# Mutating a minibinder against Barstar

Target, Barstar (barnase inhibitor) from Streptomyces: MAVFYDYFSAPDDRAAASAFAEGPEDAGFDTVCVKAIDPAVLLSQAVALLVREPFSRVIEYPRFCDLVTSPEAENICVLTLPDEMRDALAAAPCERLAEICIPWAQAEEFHGATDPGSLADFLNELAAVAGRARPLAHRLYCRVLV

Starting binder: SREFKEEFGERVLELLERVVRYDKGDRSIDREELLEEYEALMDMADELGPPMQLAKIIAYIAYLKIMR

This is the structural model for those sequences.
């Protein structure tokens, strides 16, 4: 019953969509796999903390969770992430990522099932993907598997 | 019923398409009608239970785009 999220970088939407069936890690994309940290709410909350803006501003970014795969699939989709999100993650010092995880772990959507250290590990890995993507002009995506 | 599940999936797809057009400025798309359809779909999802989990995720993303 867990939802899995594969965060990955790809050169464009077409390349990202090709990761649909096999998964981006198996397809050779630079990938971070995580359980239960969704892009629309939880990651956007983290980015809001990171850039010191309200959640409502982050979900207004262009490319916020646009579907790049057929919406008819029952278990799998691939979503875009904003370039602003990539840039914020890529630019953030490790210390800043750790700092925001303290309030982020308090988000009600976690239901107390996380801790700042685990969240920081995830954000450091995702920030590394973003940092490698940015100079190549690659974008971030999330594959959702239910 | 499986036909009920298929109807739910189709209406989520339709909602998503309309929300994309609304986001791009299509003035023929009424925001309140989008919200009414979203609410109806959430009622259906409650009746259908766990097998509709991806469609509920997609519908909730559409809801965020309506409300932003």
């Amino acid at each position: 019953m867990a939802v899995f999220y594969d965060y990955f970088s790809a050169p464009d939407d077409r390349a990202a969509a090709s990761a649909f069936a096999e998964g981006p890690e198996d397809a050779g994309f630079d990938t971070v796999c995580v359980k239960a940290i969704d892009p629309a709410v939880l990651l956007s909350q983290a980015v809001a903390l990171l850039v010191r803006e309200p959640f409502s501003r982050v979900i207004e970014y262009p490319r916020f969770c646009d579907l790049v795969t057929s919406p008819e699939a029952e278990n799998i989709c691939v979503l875009t992430l904003p370039d602003e999100m990539r840039d914020a993650l890529a630019a953030a010092p490790c210390e800043r990522l750790a700092e925001i995880c303290i309030p982020w772990a308090q988000a009600e959507e976690f239901h107390g099932a996380t801790d700042p250290g685990s969240l920081a590990d995830f954000l450091n890995e995702l920030a590394a993907v973003a940092g490698r993507a940015r100079p190549l002009a690659h974008r971030l995506y999330c594959r959702v598997l239910v | 019923s499986r036909e009920f599940k298929e109807e739910f999936g189709e209406r989520v797809l339709e909602l998503l398409e309309r929300v994309v057009r609304y986001d791009k400025g299509d003035r023929s798309i009424d925001r309140e009608e989008l919200l009414e359809e979203y609410e109806a779909l959430m009622d259906m999802a409650d009746e259908l239970g766990p097998p509709m989990q991806l469609a509920k995720i997609i519908a909730y993303i559409a809801y965020l785009k309506i409300m932003r």

All structures and effects on binding here were computed, not measured, and reflect how a structure prediction model judged each interface.

## Design 1: L64→M

Binder L64, on helix 3, sat against the target's A40, I59 and F64. With methionine there, predicted affinity decreased, and the starting sequence remained the current lead. The model could not place the mutant reliably, so its contacts were unknown. Branched leucine may suit this hydrophobic patch better than a longer, more flexible chain.

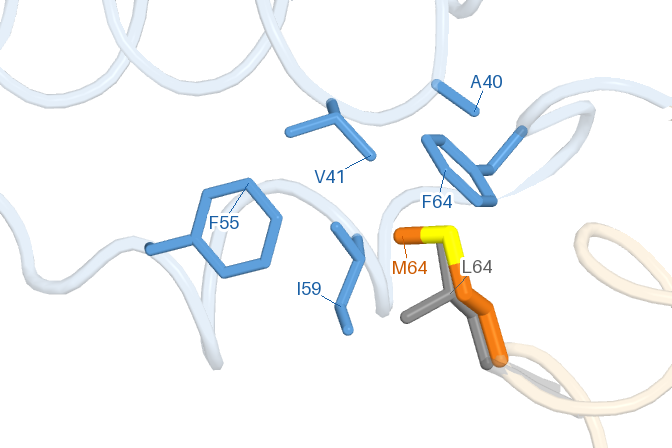
L64→M, with the old side chain in gray, the new one in orange, and target residues including A40, I59 and F64 in blue. Here and below, any dashes link polar atoms that lie close in one sampled model; only those that persist from model to model count as bonds in the text.

## Design 2: L54→V

Binder L54, also on helix 3, nestled among target residues E74, N75, I76, C77, V144 and V146. The valine version was less likely to bind, by the model, and was dropped. Its binding mode was uncertain. Valine is shorter and less comfortable in a helix, so it probably filled this site poorly.

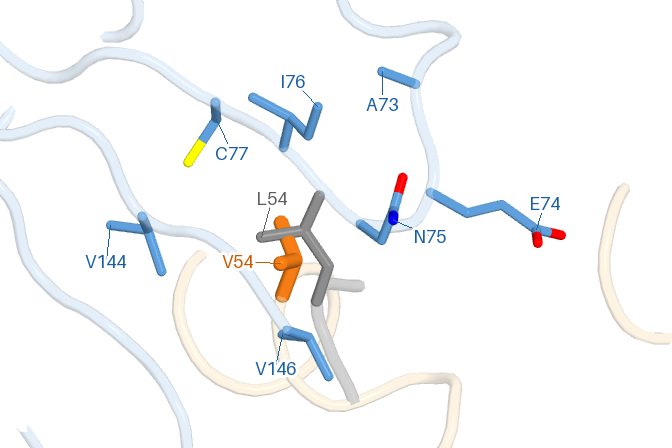
L54→V beside target residues A73 to C77, V144 and V146.

## Design 3: G9→K

Binder G9, on helix 1, had no consistent contact with the target. Lysine increased predicted affinity, and this design became the current lead.

K9 only grazed the target's P71, E72 and E74. Elsewhere, binder E6 came near the like-charged target E74, binder I61 lost contact with target A40, and binder K65 lost its hydrogen bond to the backbone of target C65. Those shifts hardly explain a gain. More plausibly, a positive charge complemented the acidic loop, and replacing glycine steadied the helix.

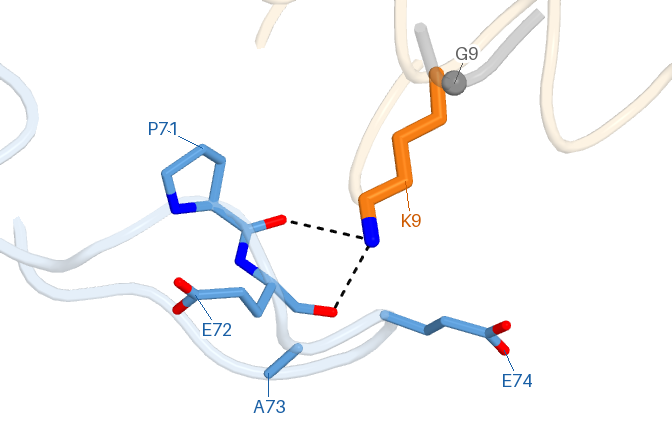
G9→K next to target residues P71, E72, A73 and E74.

## Design 4: R68→Q

R68, the binder's C-terminal residue, hydrogen-bonded to the backbone of target I59 and lay against I59 and E60. Predicted affinity decreased sharply with glutamine, so arginine stayed. No dependable complex emerged. Glutamine can still donate hydrogen bonds, which suggests that arginine's reach, or its charge near target E60, mattered.

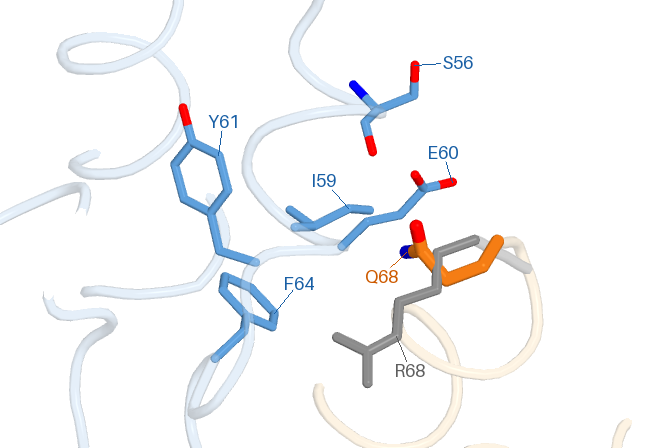
R68→Q with target residues S56, I59, E60, Y61 and F64.

## Design 5: K9→I

In the current lead, binder K9 brushed the target loop at P71, E72 and E74. Isoleucine made the design much less likely to bind, by the model, and lysine was retained.

I9 rested against target E74, and binder E6 no longer sat near that glutamate. Both changes look harmless or helpful, so the contacts alone don't account for the loss. The acidic loop probably favored a positive neighbor over a greasy one.

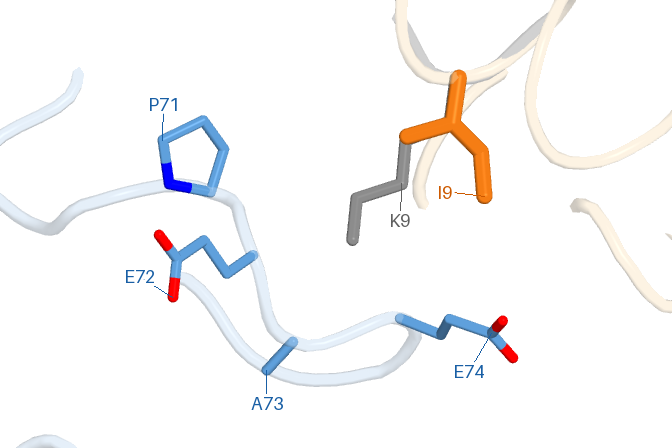
K9→I alongside target residues P71 to E74.

## Design 6: L64→M with K9 present

This mutation was repeated in the current lead, where binder L64 touched target A40 and F64. The decrease in predicted affinity was large, and leucine was kept. Again the model found no trustworthy placement. A loss in both backgrounds suggests that the site cared about shape as well as hydrophobicity.

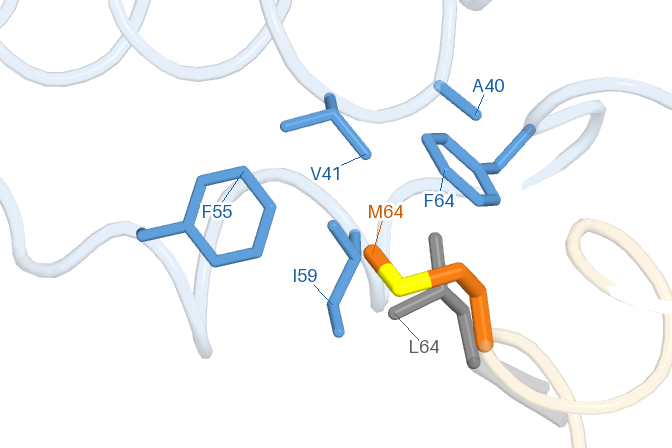
L64→M near target residues A40, V41, F55, I59 and F64.

## Design 7: K65→Y

Binder K65, on helix 3, formed a salt bridge with target D66, leaned on target F64 and hydrogen-bonded to its backbone. By the model, the tyrosine mutant was far less likely to bind, and it was set aside. Its position on the target was unresolved. A neutral ring cannot form the salt bridge, which may explain much of the cost.

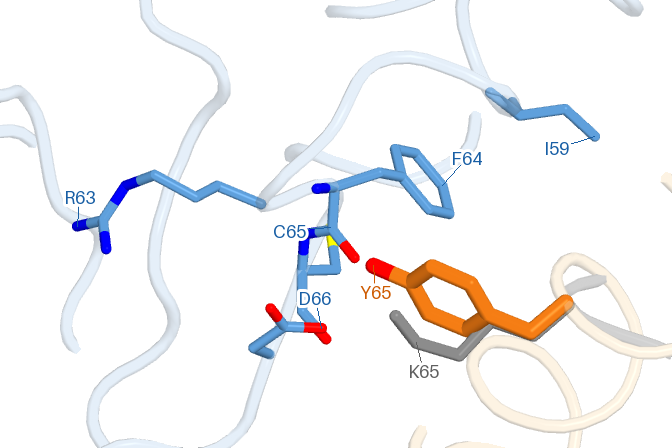
K65→Y laid onto the earlier design's pose, with target residues including F64, C65 and D66.

## Design 8: I61→A

Binder I61, in the middle of helix 3, contacted target C65 and L79. Trimming it to alanine greatly decreased predicted affinity, leaving the current lead unchanged. The predicted complex was too uncertain to read. Alanine suits helices well, so lost hydrophobic bulk is a likelier cause than a damaged helix.

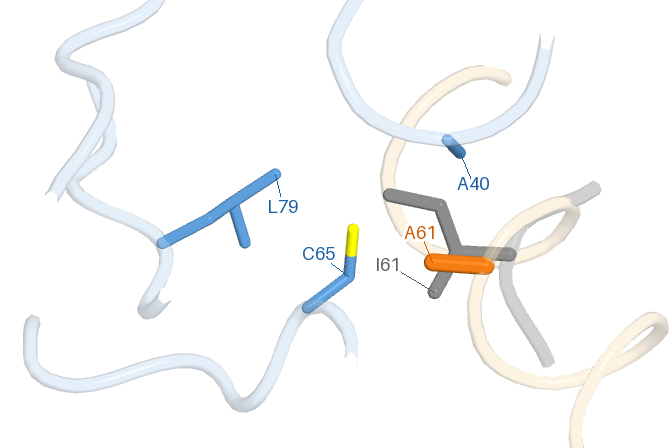
I61→A facing target residues A40, C65 and L79.

## Design 9: R68→F

Phenylalanine replaced binder R68, which touched target I59 and E60 and hydrogen-bonded to the I59 backbone. Binding became much less likely, by the model, and the mutation was discarded. There was no reliable structure to inspect. Phenylalanine offers bulk without a charge or a side-chain hydrogen-bond donor, and bulk apparently was not enough.

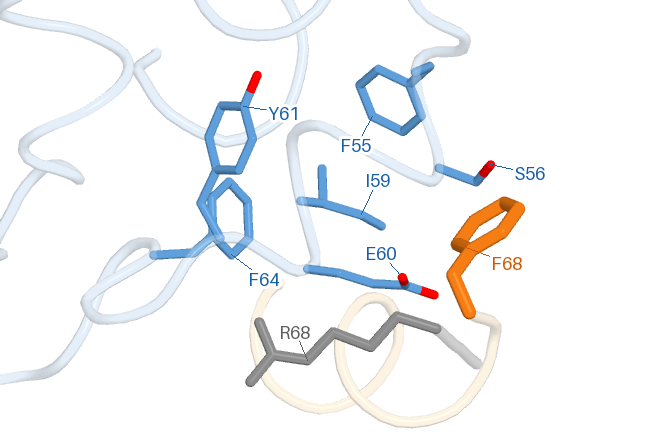
R68→F among target residues including F55, I59, E60 and F64.

## Design 10: I61→P

Here proline took the place of binder I61, the residue resting on target C65 and L79. Predicted affinity decreased steeply, so isoleucine remained. The model did not settle on a binding mode. Like alanine, proline removes hydrophobic bulk, and because it lacks a backbone NH it may also have distorted helix 3.

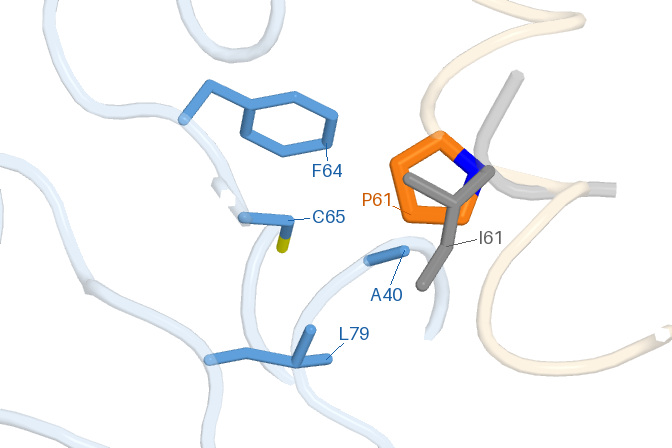
I61→P with target residues A40, F64, C65 and L79.

## Design 11: R68→Y

Binder R68, lying along target I59 and E60, was changed to tyrosine. This design was far less likely to bind, by the model, and was not carried forward. Its contacts could not be assigned with confidence. Glutamine, phenylalanine and tyrosine differ in size and polarity but are all neutral, which points toward a need for arginine's charge or its particular geometry.

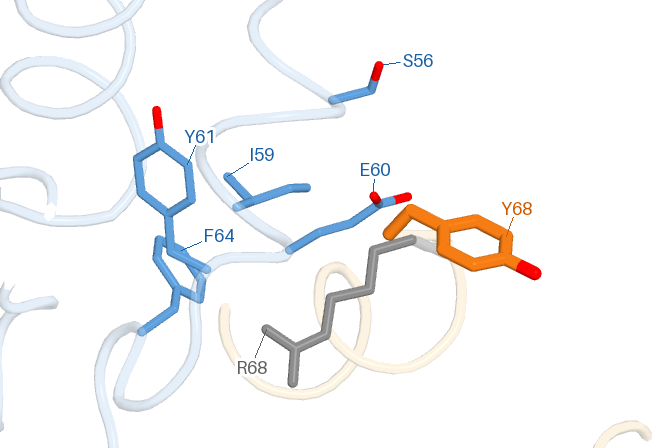
R68→Y superimposed on the earlier design's pose, near target residues including I59, E60 and Y61.

## Design 12: K65→L

Leucine was substituted for binder K65, the partner of target D66 and F64. A large decrease in predicted affinity followed, and the current lead held. The mutant had no convincing placement. Leucine could mimic lysine's nonpolar stem but, like tyrosine, lacks the charged tip, so that tip was probably the important part.

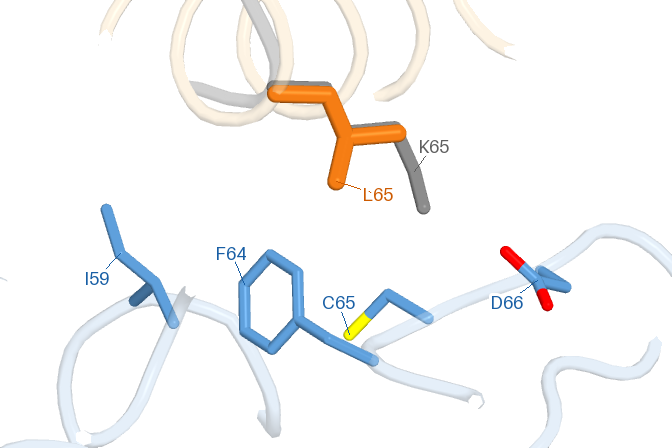
K65→L overlaid on the earlier design's pose, with target residues I59, F64, C65 and D66.

## Design 13: I57→L

Binder I57, on helix 3, touched target V3. Its isomer leucine made binding less likely, by the model, and was not kept.

L57 contacted target V144 instead, while binder I61 regained target A40 and binder L64 picked up target F55. These new contacts did not translate into a better prediction. Perhaps isoleucine's branching gave a fit against V3 that the rearrangement could not replace.

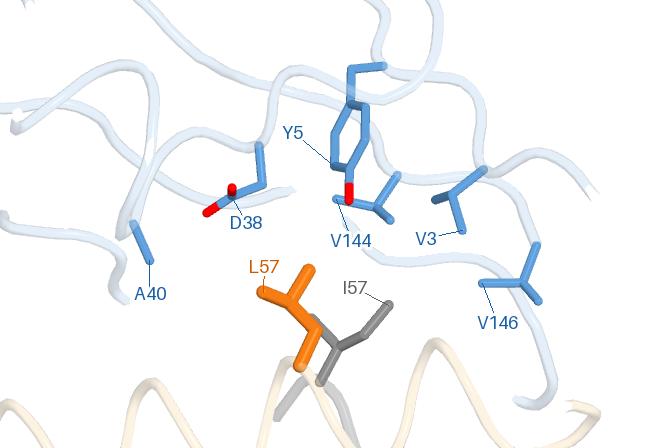
I57→L amid target residues including V3, A40 and V144.

## Design 14: P51→S

Binder P51 lay in the loop before helix 3 and made no persistent contact with the target. With serine, predicted affinity increased greatly. This design became the current lead, carrying both K9 and S51.

S51 made no persistent contact either, so the contacts don't explain the gain. One possibility is that replacing the second of two consecutive prolines relaxed the loop and let helix 3 seat better. Serine can also cap the start of a helix.

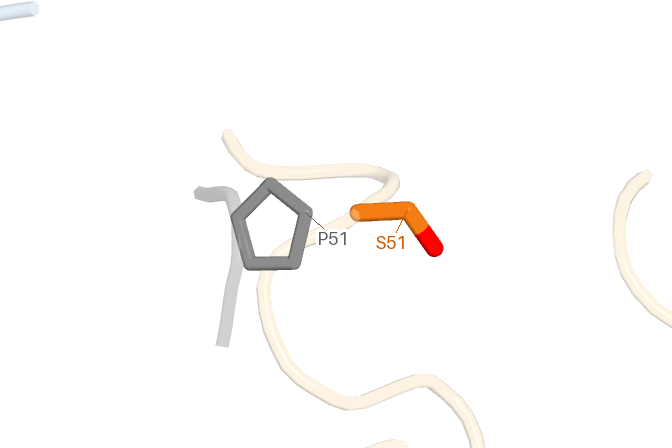
P51→S, with the old binder laid onto the new pose and no target residue close enough to be drawn.

## Design 15: V12→Y

Binder V12, on helix 1, had no lasting contact with the target. The tyrosine mutant was more likely to bind, by the model, and Y12 joined K9 and S51 in the current lead.

Y12 lay against target P71 and hydrogen-bonded to its backbone. Binder L13 gained contact with target E72, binder L16 moved from target L67 to P71, and binder I58 picked up L67. Tyrosine probably bridged a gap that valine could not, with a ring suited to proline's flat face and a hydroxyl suited to its carbonyl.

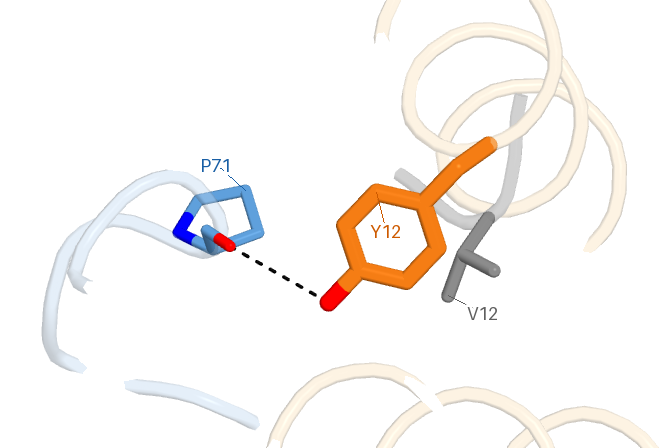
V12→Y beside target P71.

## Design 16: Y60→H

Binder Y60, on helix 3, rested on target V41. Histidine left predicted affinity about the same, and the current lead kept its tyrosine. H60 only skimmed V41, suggesting that close packing at this spot contributed little.

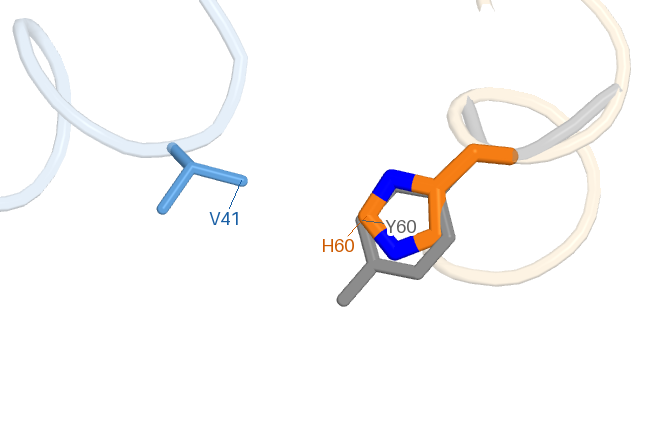
Y60→H next to target V41.

## Design 17: I58→E

Binder I58, on helix 3, sat against target L67 and C77. Predicted affinity decreased with glutamate, and the mutation was dropped.

E58 still reached both residues, but binder Y12 and L16 lost their hold on target P71, including the Y12 hydrogen bond. A carboxylate is costly to bury against nonpolar side chains, and it may also have unsettled the neighboring contacts of helix 1.

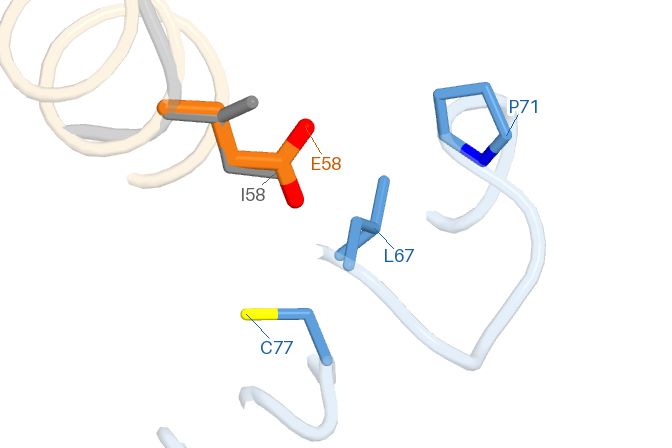
I58→E with target residues L67, P71 and C77.

## Design 18: Y12→N

Binder Y12 touched target P71 and hydrogen-bonded to its backbone. By the model, asparagine made the design less likely to bind, so tyrosine stayed. N12 had no stable contact with the target, and binder L16 also lost P71. Asparagine can form hydrogen bonds but, like valine, was probably too short to reach.

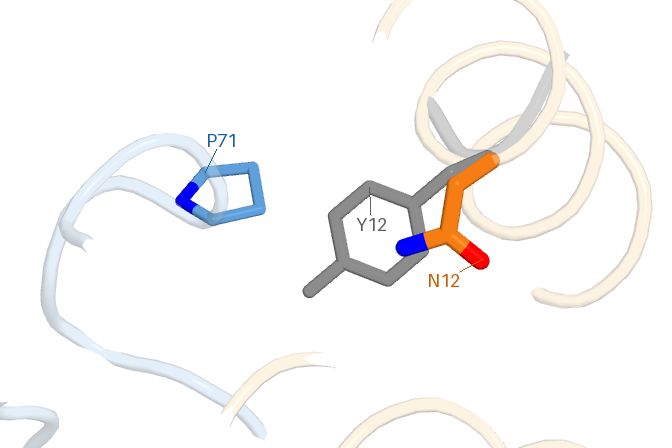
Y12→N near target P71.

## The final design and what Barstar wants

Design 15 was the best overall. It carried G9→K, V12→Y and P51→S, had a confidently modelled interface, and was predicted to be far more likely to bind than the start.

Final binder: SREFKEEFKERYLELLERVVRYDKGDRSIDREELLEEYEALMDMADELGPSMQLAKIIAYIAYLKIMR

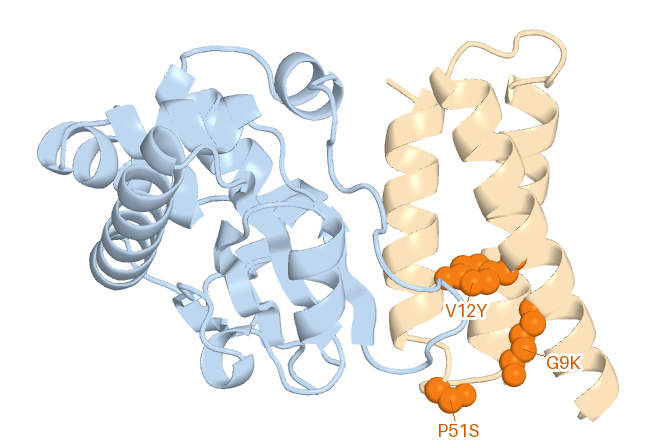
The whole final complex, with the target in pale blue, the binder in pale orange and the side chains that differ from the start as orange spheres.

The predictions favor a closely fitted hydrophobic face on binder helix 3: L54 against the target's E74 to C77, V144 and V146; I57 against target V3; I58 against target L67 and C77; I61 against target A40, C65 and L79; and L64 against target F64. They argue against smaller side chains at 54 or 61, proline at 61, an acid at 58, and even the conservative swaps tried at 57 and 64. Position 60 was more forgiving and accepted histidine.

They also favor positive charges near the target's acidic residues: binder K65 at target D66, binder R68 beside target E60, and binder K9 near target E72 and E74. K65 and R68 also donate hydrogen bonds to the target backbone. Every neutral replacement tried for these three residues carried a large predicted cost.

Finally, the model prefers a long aromatic hydrogen-bond donor at binder position 12, where tyrosine reached target P71 and shorter side chains did not. At binder position 51 it strongly prefers serine to proline, even though neither made steady contact with the target.